The target is a bacterial SRPBCC family protein.

Target sequence: MATIIRQTTIDVTPAEAWAALEDFGAVHRRLAAGFVATCTLDAPEVRAITFVNGAAARERLVGVDHDARRLAYSVIESGLGFSHHNAAAQVVEQGERTVFVWTTDLLPDDLADAVAGLMDAGLAAIKATLEHQQPAQ

Starting nanobody, numbered sequentially along its chain: QVQLVESGGGLVQAGGSLRLSCAASGSISGFQIVGWYRQAPGKQRELVATIFGKSVTNYADSVKGRFTISRDNAKNTVYLQMNSLKPEDTAVYYCRHQIFRDGNIYIYWGQGTQVTVSS

Folding the sequences together gives this model.
């Protein structure tokens, strides 16, 4: 059984980070440019994405809590062979800093190292995208 | 500023091996995504192999099991070990560095190195 937690500080406001995170179909442009290469919505709650390494996935939106600034999703198709996947991204405040927290729960356990590496790359891209991009309003 | 210099291409017979190198000059800091791409005459440039940071690799189906991407951080160099080469592997090979640094994304390409595999 594997749970992976990764986080990074982001030098934007919580509202700016949340605005990008909650725009589900714009992940490749607003949230994680340079990591997610393409994104299209197959349905309002399902995004089909490709990553810059050539891999593809389909992800289903599971829940959005605007007060907690938390978005949960699940990978429902990929080349990795999950038997279980749920993930959440949350924008939190720590003092004056904005922190982006990303959690993934998965089976089977032997995928954990690969997914953790992908999440590390994703967080680097998320930090760069949010800190470099124009304000999202 | 980062400059990329590829080396190690050349002519090799089918079944042979080559090791491509992509040396980065300048200060390399931050998280890096490095890829090898290739383009044969009359074809689109295609992704061959990637490495995210130090460990997460992915390969095109056509090269899986034959090609290995690796990196030596001390030398700021990424390698592509190409074994069991086939005439279909003939192409110009390019390295691409994507660097996340100081809240920015920087993309650099090498000039390309020719690999020719004769039957």

All structures and changes in binding described here are predicted, not measured.

## Round 1: I33F

The binder's I33, in CDR1, only grazes target G34 and V52. The model says I33F greatly weakens the interface, and it finds no reliable placement for the variant. A rigid ring may be hard to accommodate among the present neighbours. The starting design remains the parent, the best design so far, on which the next round builds.

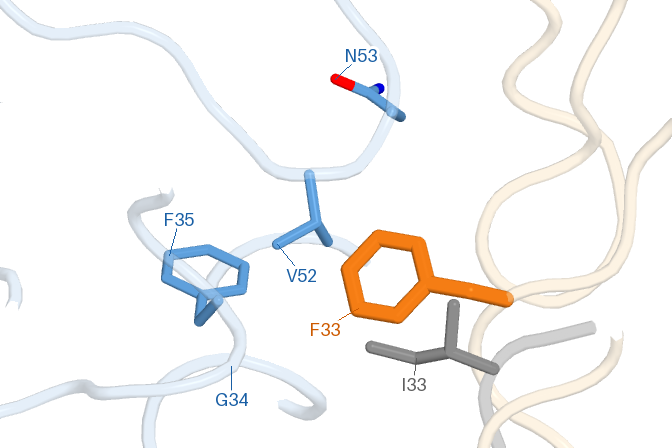
I33F, with the old side chain in gray, the new one in orange and target G34, F35, V52 and N53 in blue. Dashes in these pictures mark polar contacts in a single prediction; a bond that most other predictions lack is treated as absent in the text.

## Round 2: F52L, F100L and I105M

F52L changes a CDR2 ring lying against target F35, V52, N53, L118 and A121. In CDR3, F100L alters a contact with target A124 and A125, and I105M one with A128.

Introduced together, these replacements are predicted to impair binding severely, leaving no dependable pose. Removing two rings may cost too much packing, though no single replacement can be blamed. The parent stays.

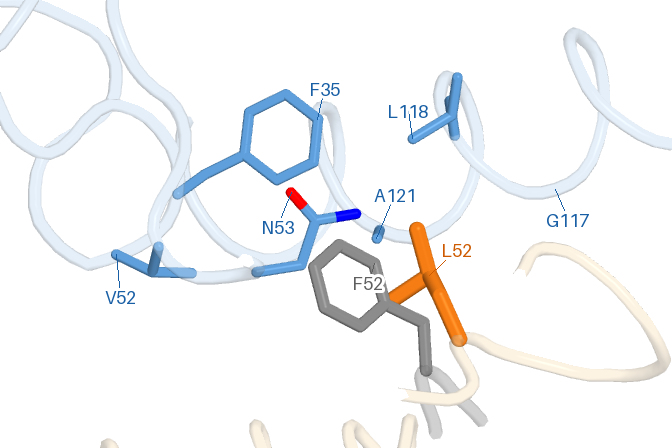
F52L beside target F35, V52, N53, L118 and A121.

## Round 3: F31V, F52M and V56L

F31V shrinks a CDR1 residue resting on target helix residues D120, A121 and A124. In CDR2, F52M replaces the ring spanning target F35, V52, N53, L118 and A121, and V56L lengthens a side chain touching G117 and L118.

The variant shows better predicted binding and becomes the parent. V31 keeps target D120 and A121, M52 lies on G117 and L118, and L56 on L118. Binder T50 gains a hydrogen bond to the backbone of target N53, while binder N104 loses its bond to H132. Slimmer side chains at 31 and 52 may let the binder settle differently against the helix, but the credit belongs to the set.

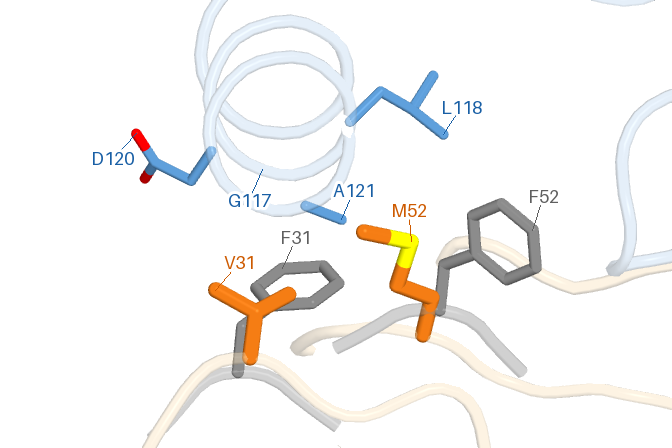
F52M and F31V near target G117, L118, D120 and A121, with the old binder laid onto the new pose.

## Round 4: T50S and M52Y

In CDR2, T50S removes a methyl group from a residue that touches and hydrogen-bonds to target N53. M52Y puts a ring where methionine meets target G117 and L118.

For this variant, the modelled interface binds far worse, and its geometry is uncertain. Tyrosine may crowd the helix, or serine may support target N53 less well. Neither is kept.

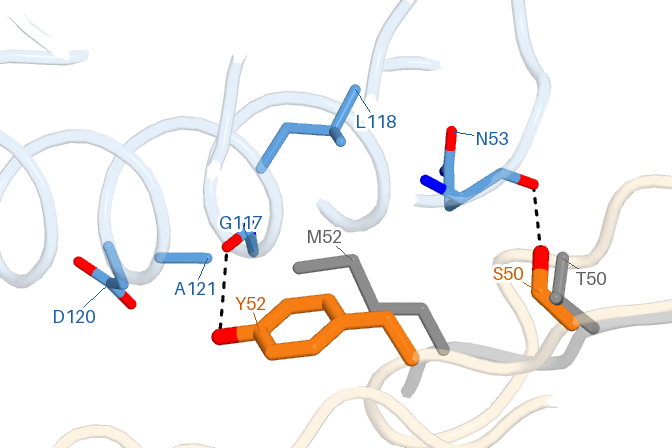
M52Y and T50S with target N53, G117 and L118.

## Round 5: F100H and I105L

In CDR3, F100H changes a ring that now covers target F35, A121, A124 and A125. I105L moves the branch point of a side chain touching target G34 and A125.

The model says the pair weakens the interface sharply and gives no trustworthy complex, so the parent stands. Polar histidine is plausibly a poor match for a patch of alanines and phenylalanine, although leucine may contribute.

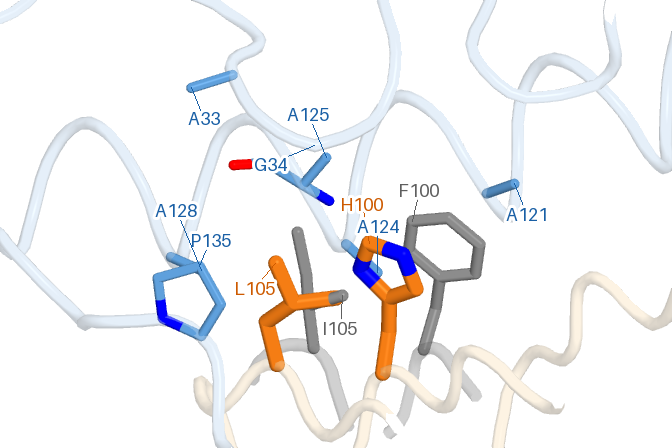
F100H and I105L near target G34, A121, A124 and A125.

## Round 6: V31F, Q98E and I105A

V31F restores the CDR1 ring beside target D120 and A121. In CDR3, Q98E changes a glutamine hydrogen-bonded to the backbone of target G34, and I105A shortens the residue touching G34 and A125.

In this binder, the three are expected to impair binding greatly, and they are dropped. F31 reaches the same partners as valine, E98 touches target G34 without the hydrogen bond, and A105 merely brushes target A128. Charged glutamate cannot donate a hydrogen bond as glutamine does, which, with the lost packing at 105, probably explains the decline.

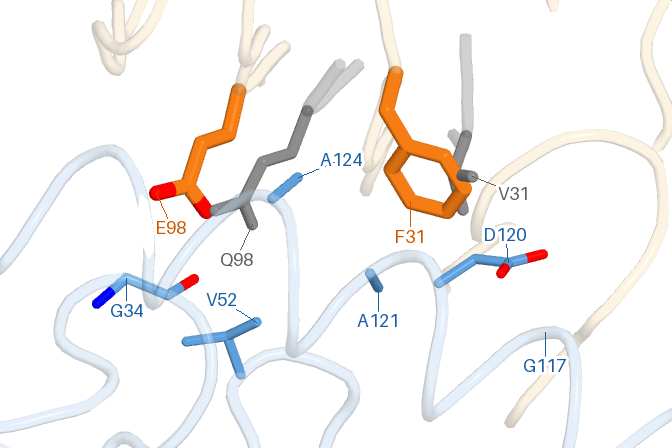
V31F and Q98E with target G34, D120 and A121.

## Round 7: V31F, I33V and Q98E

V31F and Q98E again alter the contacts with target D120, A121 and G34. This time they come with I33V, which trims a CDR1 residue resting on target N53.

The variant shows far poorer predicted binding and cannot be placed reliably, so the parent is unchanged. Keeping binder I105 is not enough here, and loss of the glutamine's hydrogen bond is again a suspect.

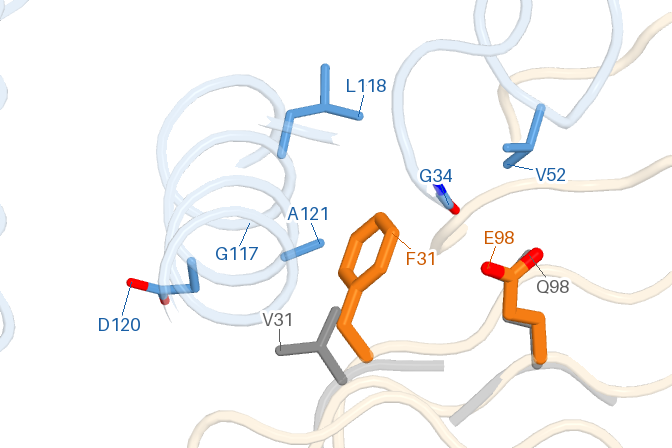
V31F and Q98E near target G34, V52, D120 and A121.

## Round 8: I33F and N58F

I33F enlarges the CDR1 residue on target N53. N58F replaces a CDR2 asparagine that hydrogen-bonds to the backbone of target N53 and touches G54.

For this variant, the interface is predicted to bind better, and both replacements enter the parent. F33 spans target F35, V52, N53 and L118, while F58 gives up the hydrogen bond and lies on strand residues G54 and A55, whose small size suits a flat ring. I33F alone fared badly in round 1, so context matters. F33 now covers much of the surface once held by binder F52, suggesting that F52M made room, though N58F may also help.

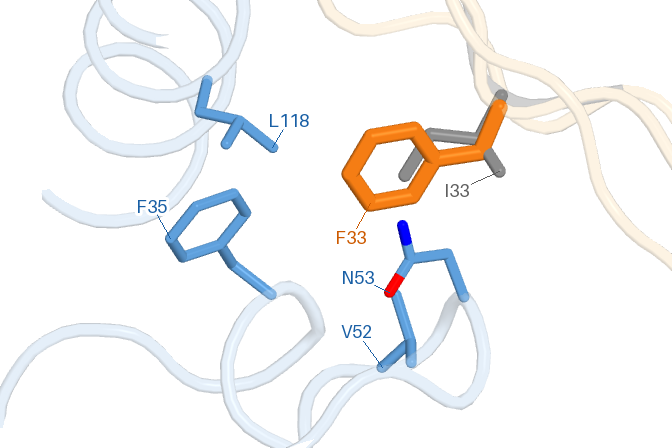
I33F among target F35, V52, N53 and L118.

## Round 9: N104R

The binder's N104, in CDR3, has only glancing contact with target A124, A128 and H132. The model says N104R strengthens the interface, and it is carried forward.

R104 itself just skims target A124, A128 and Q133, so its own contacts do not explain the gain. The effect may be indirect: binder I105 now touches target P135 and forms a backbone-to-backbone hydrogen bond with A136, and framework L47 regains contact with target N53.

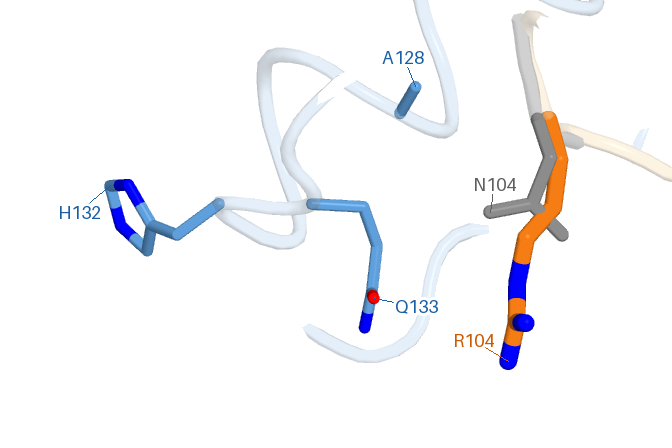
N104R beside target A128, H132 and Q133.

## Round 10: M52N and R104G

M52N puts a short amide where CDR2 lies along target A114, G117 and L118. R104G removes the CDR3 side chain that skims target A124, A128 and Q133.

Together they are predicted to impair binding heavily, with no clear pose, and are discarded. Asparagine probably suits the nonpolar helix face poorly, and glycine may loosen CDR3.

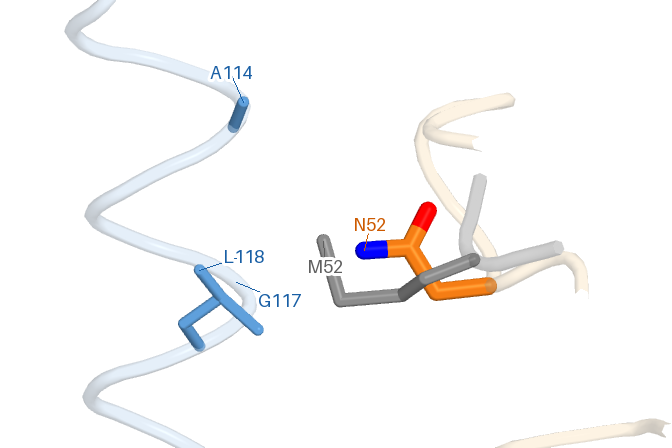
M52N with target A114, G117 and L118.

## Round 11: V31I and I105A

V31I enlarges the CDR1 residue now on target G117 and A121. I105A cuts back a CDR3 residue that touches target G34, A125 and P135 and pairs with the backbone of A136.

The variant shows much poorer computed binding and no credible complex, so the parent holds. Alanine likely cannot bridge those target residues, and isoleucine at 31 may also crowd the helix.

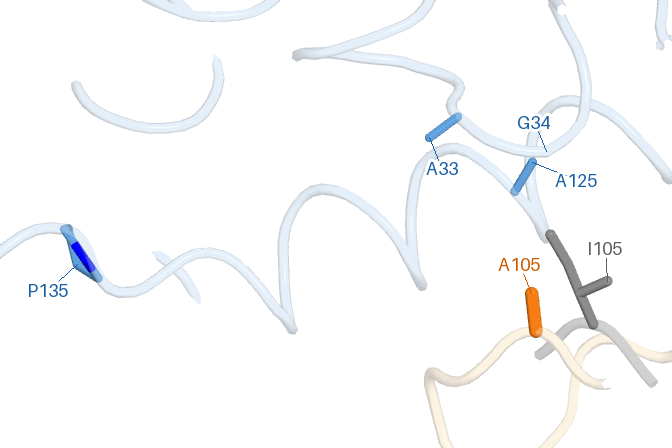
I105A near target A33, G34, A125 and P135.

## Round 12: L56H and F58R

L56H and F58R bring polar side chains to CDR2, where leucine touches target L118 and phenylalanine covers G54 and A55.

With this pair, the modelled interface binds far worse and has no settled arrangement. These target side chains offer no charge or hydrogen-bond partner, so burying polar groups against them is probably costly. Neither replacement is kept.

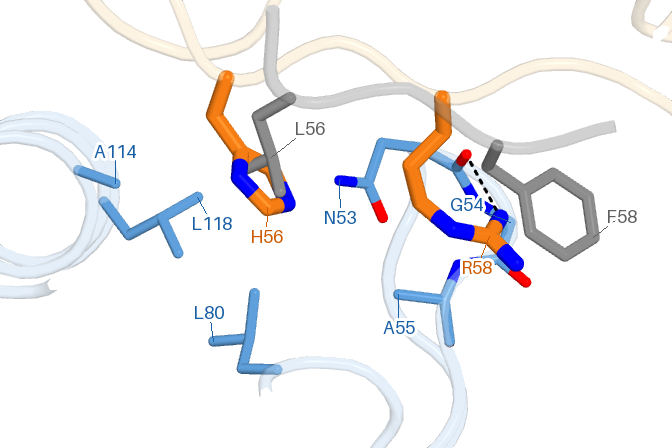
F58R and L56H with target G54, A55, L80 and L118.

## Round 13: G103Q, Y106E and Y108M

In CDR3, G103Q adds a side chain where glycine grazes target A124, K127 and A128. Y106E and Y108M replace tyrosines resting on target A136 and Q137, respectively.

The model says the set greatly weakens the interface, and the parent stays. Q103 hydrogen-bonds to target T8 and touches K127, but E106 and M108 make no lasting contact. Losing hold of the end of the target chain seems to outweigh the new bond.

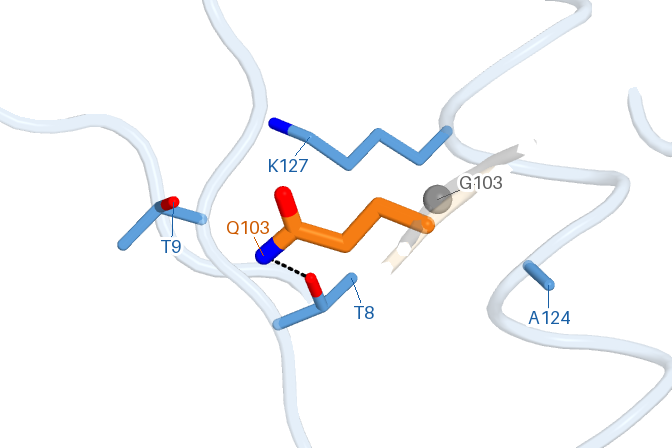
G103Q beside target T8, T9, A124 and K127.

## Round 14: F33L

F33L shrinks the CDR1 ring touching target F35, V52, N53 and L118. When introduced into this binder, it has essentially no effect on predicted binding, and the parent keeps F33.

L33 holds only target V52 and N53, and binder L47 and M52 also lose contacts. The ring's extra reach thus appears dispensable, which hints that N58F mattered in round 8.

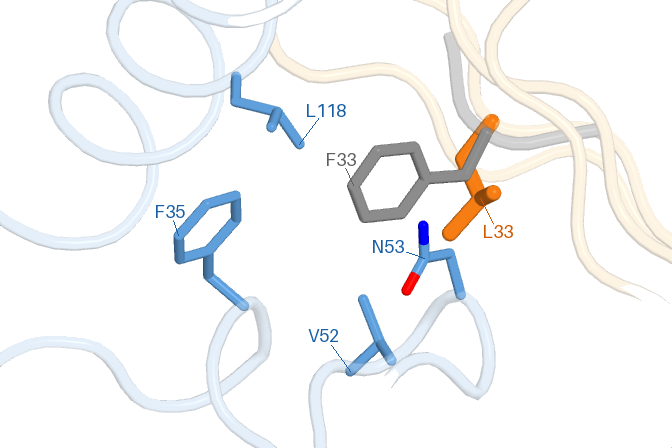
F33L among target F35, V52, N53 and L118.

## Round 15: G103W

G103W places the largest side chain at the CDR3 glycine lying close to target A124, K127 and A128.

The variant shows far poorer predicted binding, lacks a reliable pose and is set aside. There may be too little room for an indole, or the loop may need glycine's backbone freedom.

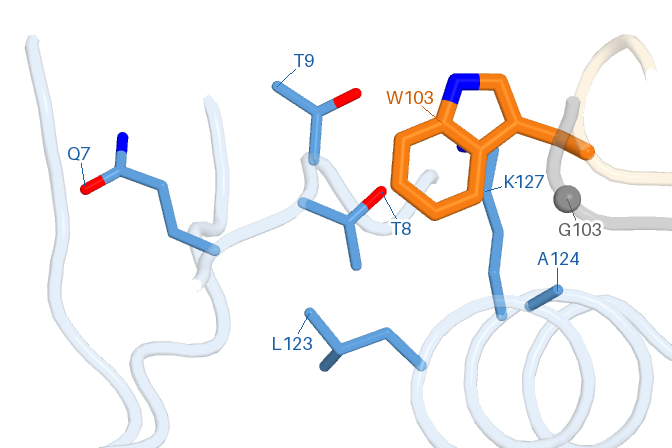
G103W near target T8, L123, A124 and K127, with the variant laid onto the parent's pose.

## Round 16: L56G, F58N and R104N

L56G removes the CDR2 side chain on target L118. F58N and R104N restore the starting asparagines, one where the ring covers target G54 and A55, the other near A124, A128 and Q133.

For this variant, the interface is computed to bind far worse, with no convincing placement. Undoing parts of two earlier gains while removing a nonpolar contact plausibly costs too much. The parent remains.

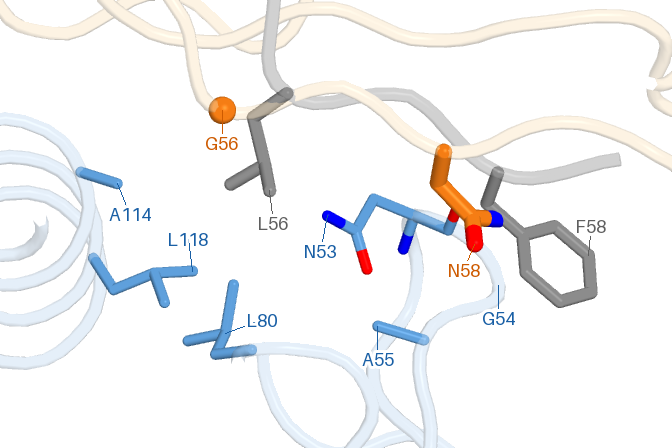
F58N and L56G with target N53, G54, A55 and L118.

## Round 17: F100W

F100W enlarges the CDR3 ring seated on target F35, A121 and A124. The model says this weakens the interface drastically and cannot place the variant with confidence, so F100 stays. Since tryptophan is also aromatic, the site is probably selective for size and shape.

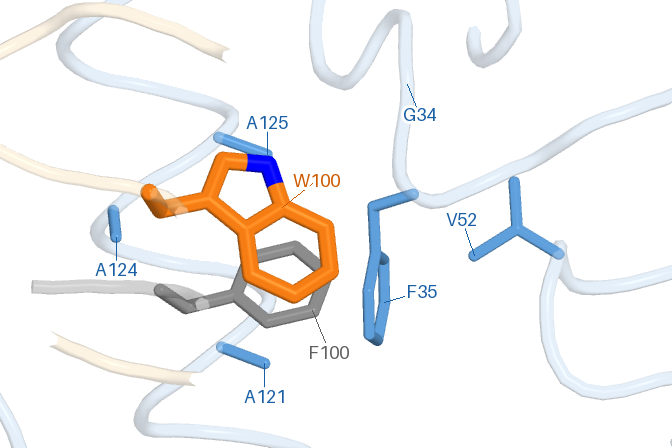
F100W among target F35, A121, A124 and A125.

## Round 18: V31F and F58N

V31F returns a ring to the CDR1 position on target G117 and A121, while F58N removes the CDR2 ring from G54 and A55.

Introduced together, they are predicted to impair binding greatly and are not kept. F31 gains no partners, and binder M52 loses target A114 and G117. N58 hydrogen-bonds to the backbone of target N53 and G54 but leaves A55. Those bonds may not repay the lost ring, or F31 may lift M52 away from the helix.

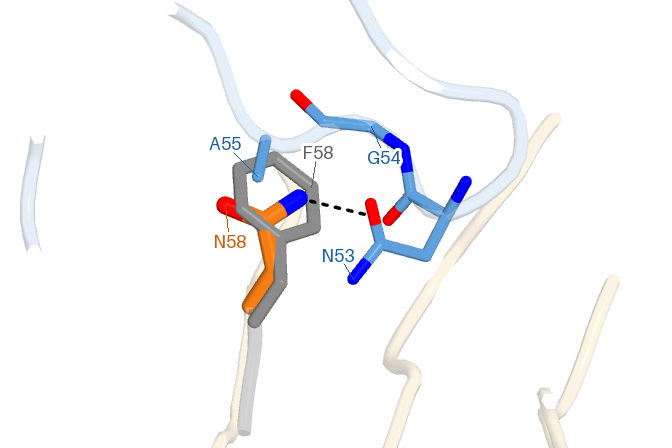
F58N beside target N53, G54 and A55.

## What this target wants

The best design is the parent from round 9, carrying F31V, I33F, F52M, V56L, N58F and N104R. It is predicted to bind far better than the start, with a confidently modelled interface.

Final sequence: QVQLVESGGGLVQAGGSLRLSCAASGSISGVQFVGWYRQAPGKQRELVATIMGKSLTFYADSVKGRFTISRDNAKNTVYLQMNSLKPEDTAVYYCRHQIFRDGRIYIYWGQGTQVTVSS

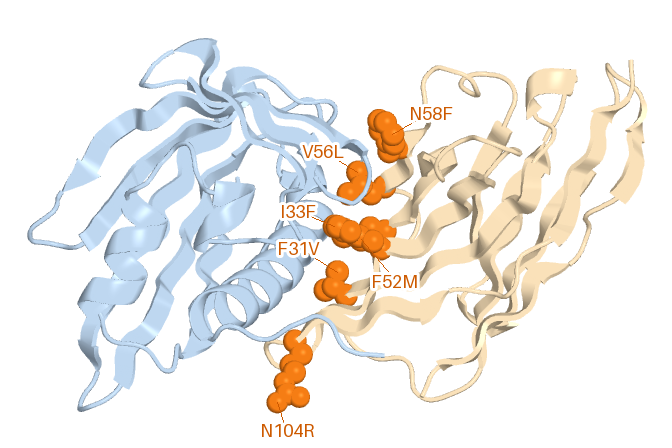
The final complex, with the target in pale blue, the binder in pale orange and side chains that differ from the start as orange spheres.

The predictions favor nonpolar side chains of closely matched size. Along the target helix from A114 to A124, they favor the binder's aliphatic V31, M52 and L56, with phenylalanine at 100. Over target V52 to A55, they favor a ring at binder position 58 and, in this setting, either phenylalanine or leucine at 33.

The hydrogen bonds go to the target's backbone: binder T50 to N53, Q98 to G34, and the main chain of I105 and I107 to A136. Binder Y106 and Y108 cover the end of the target chain, glycine remains preferred at 103, and arginine helps at 104, perhaps indirectly.

The clearest thing to avoid is tryptophan at 100 or 103, each tested alone. Evidence from combined replacements also argues against polar residues at 52, 56, 58 and 100, glutamate at 98, alanine at 105 and renewed bulk at 31. Such preferences can depend on the neighbours, as I33F shows, so a rejected replacement can deserve another try once the surrounding residues change.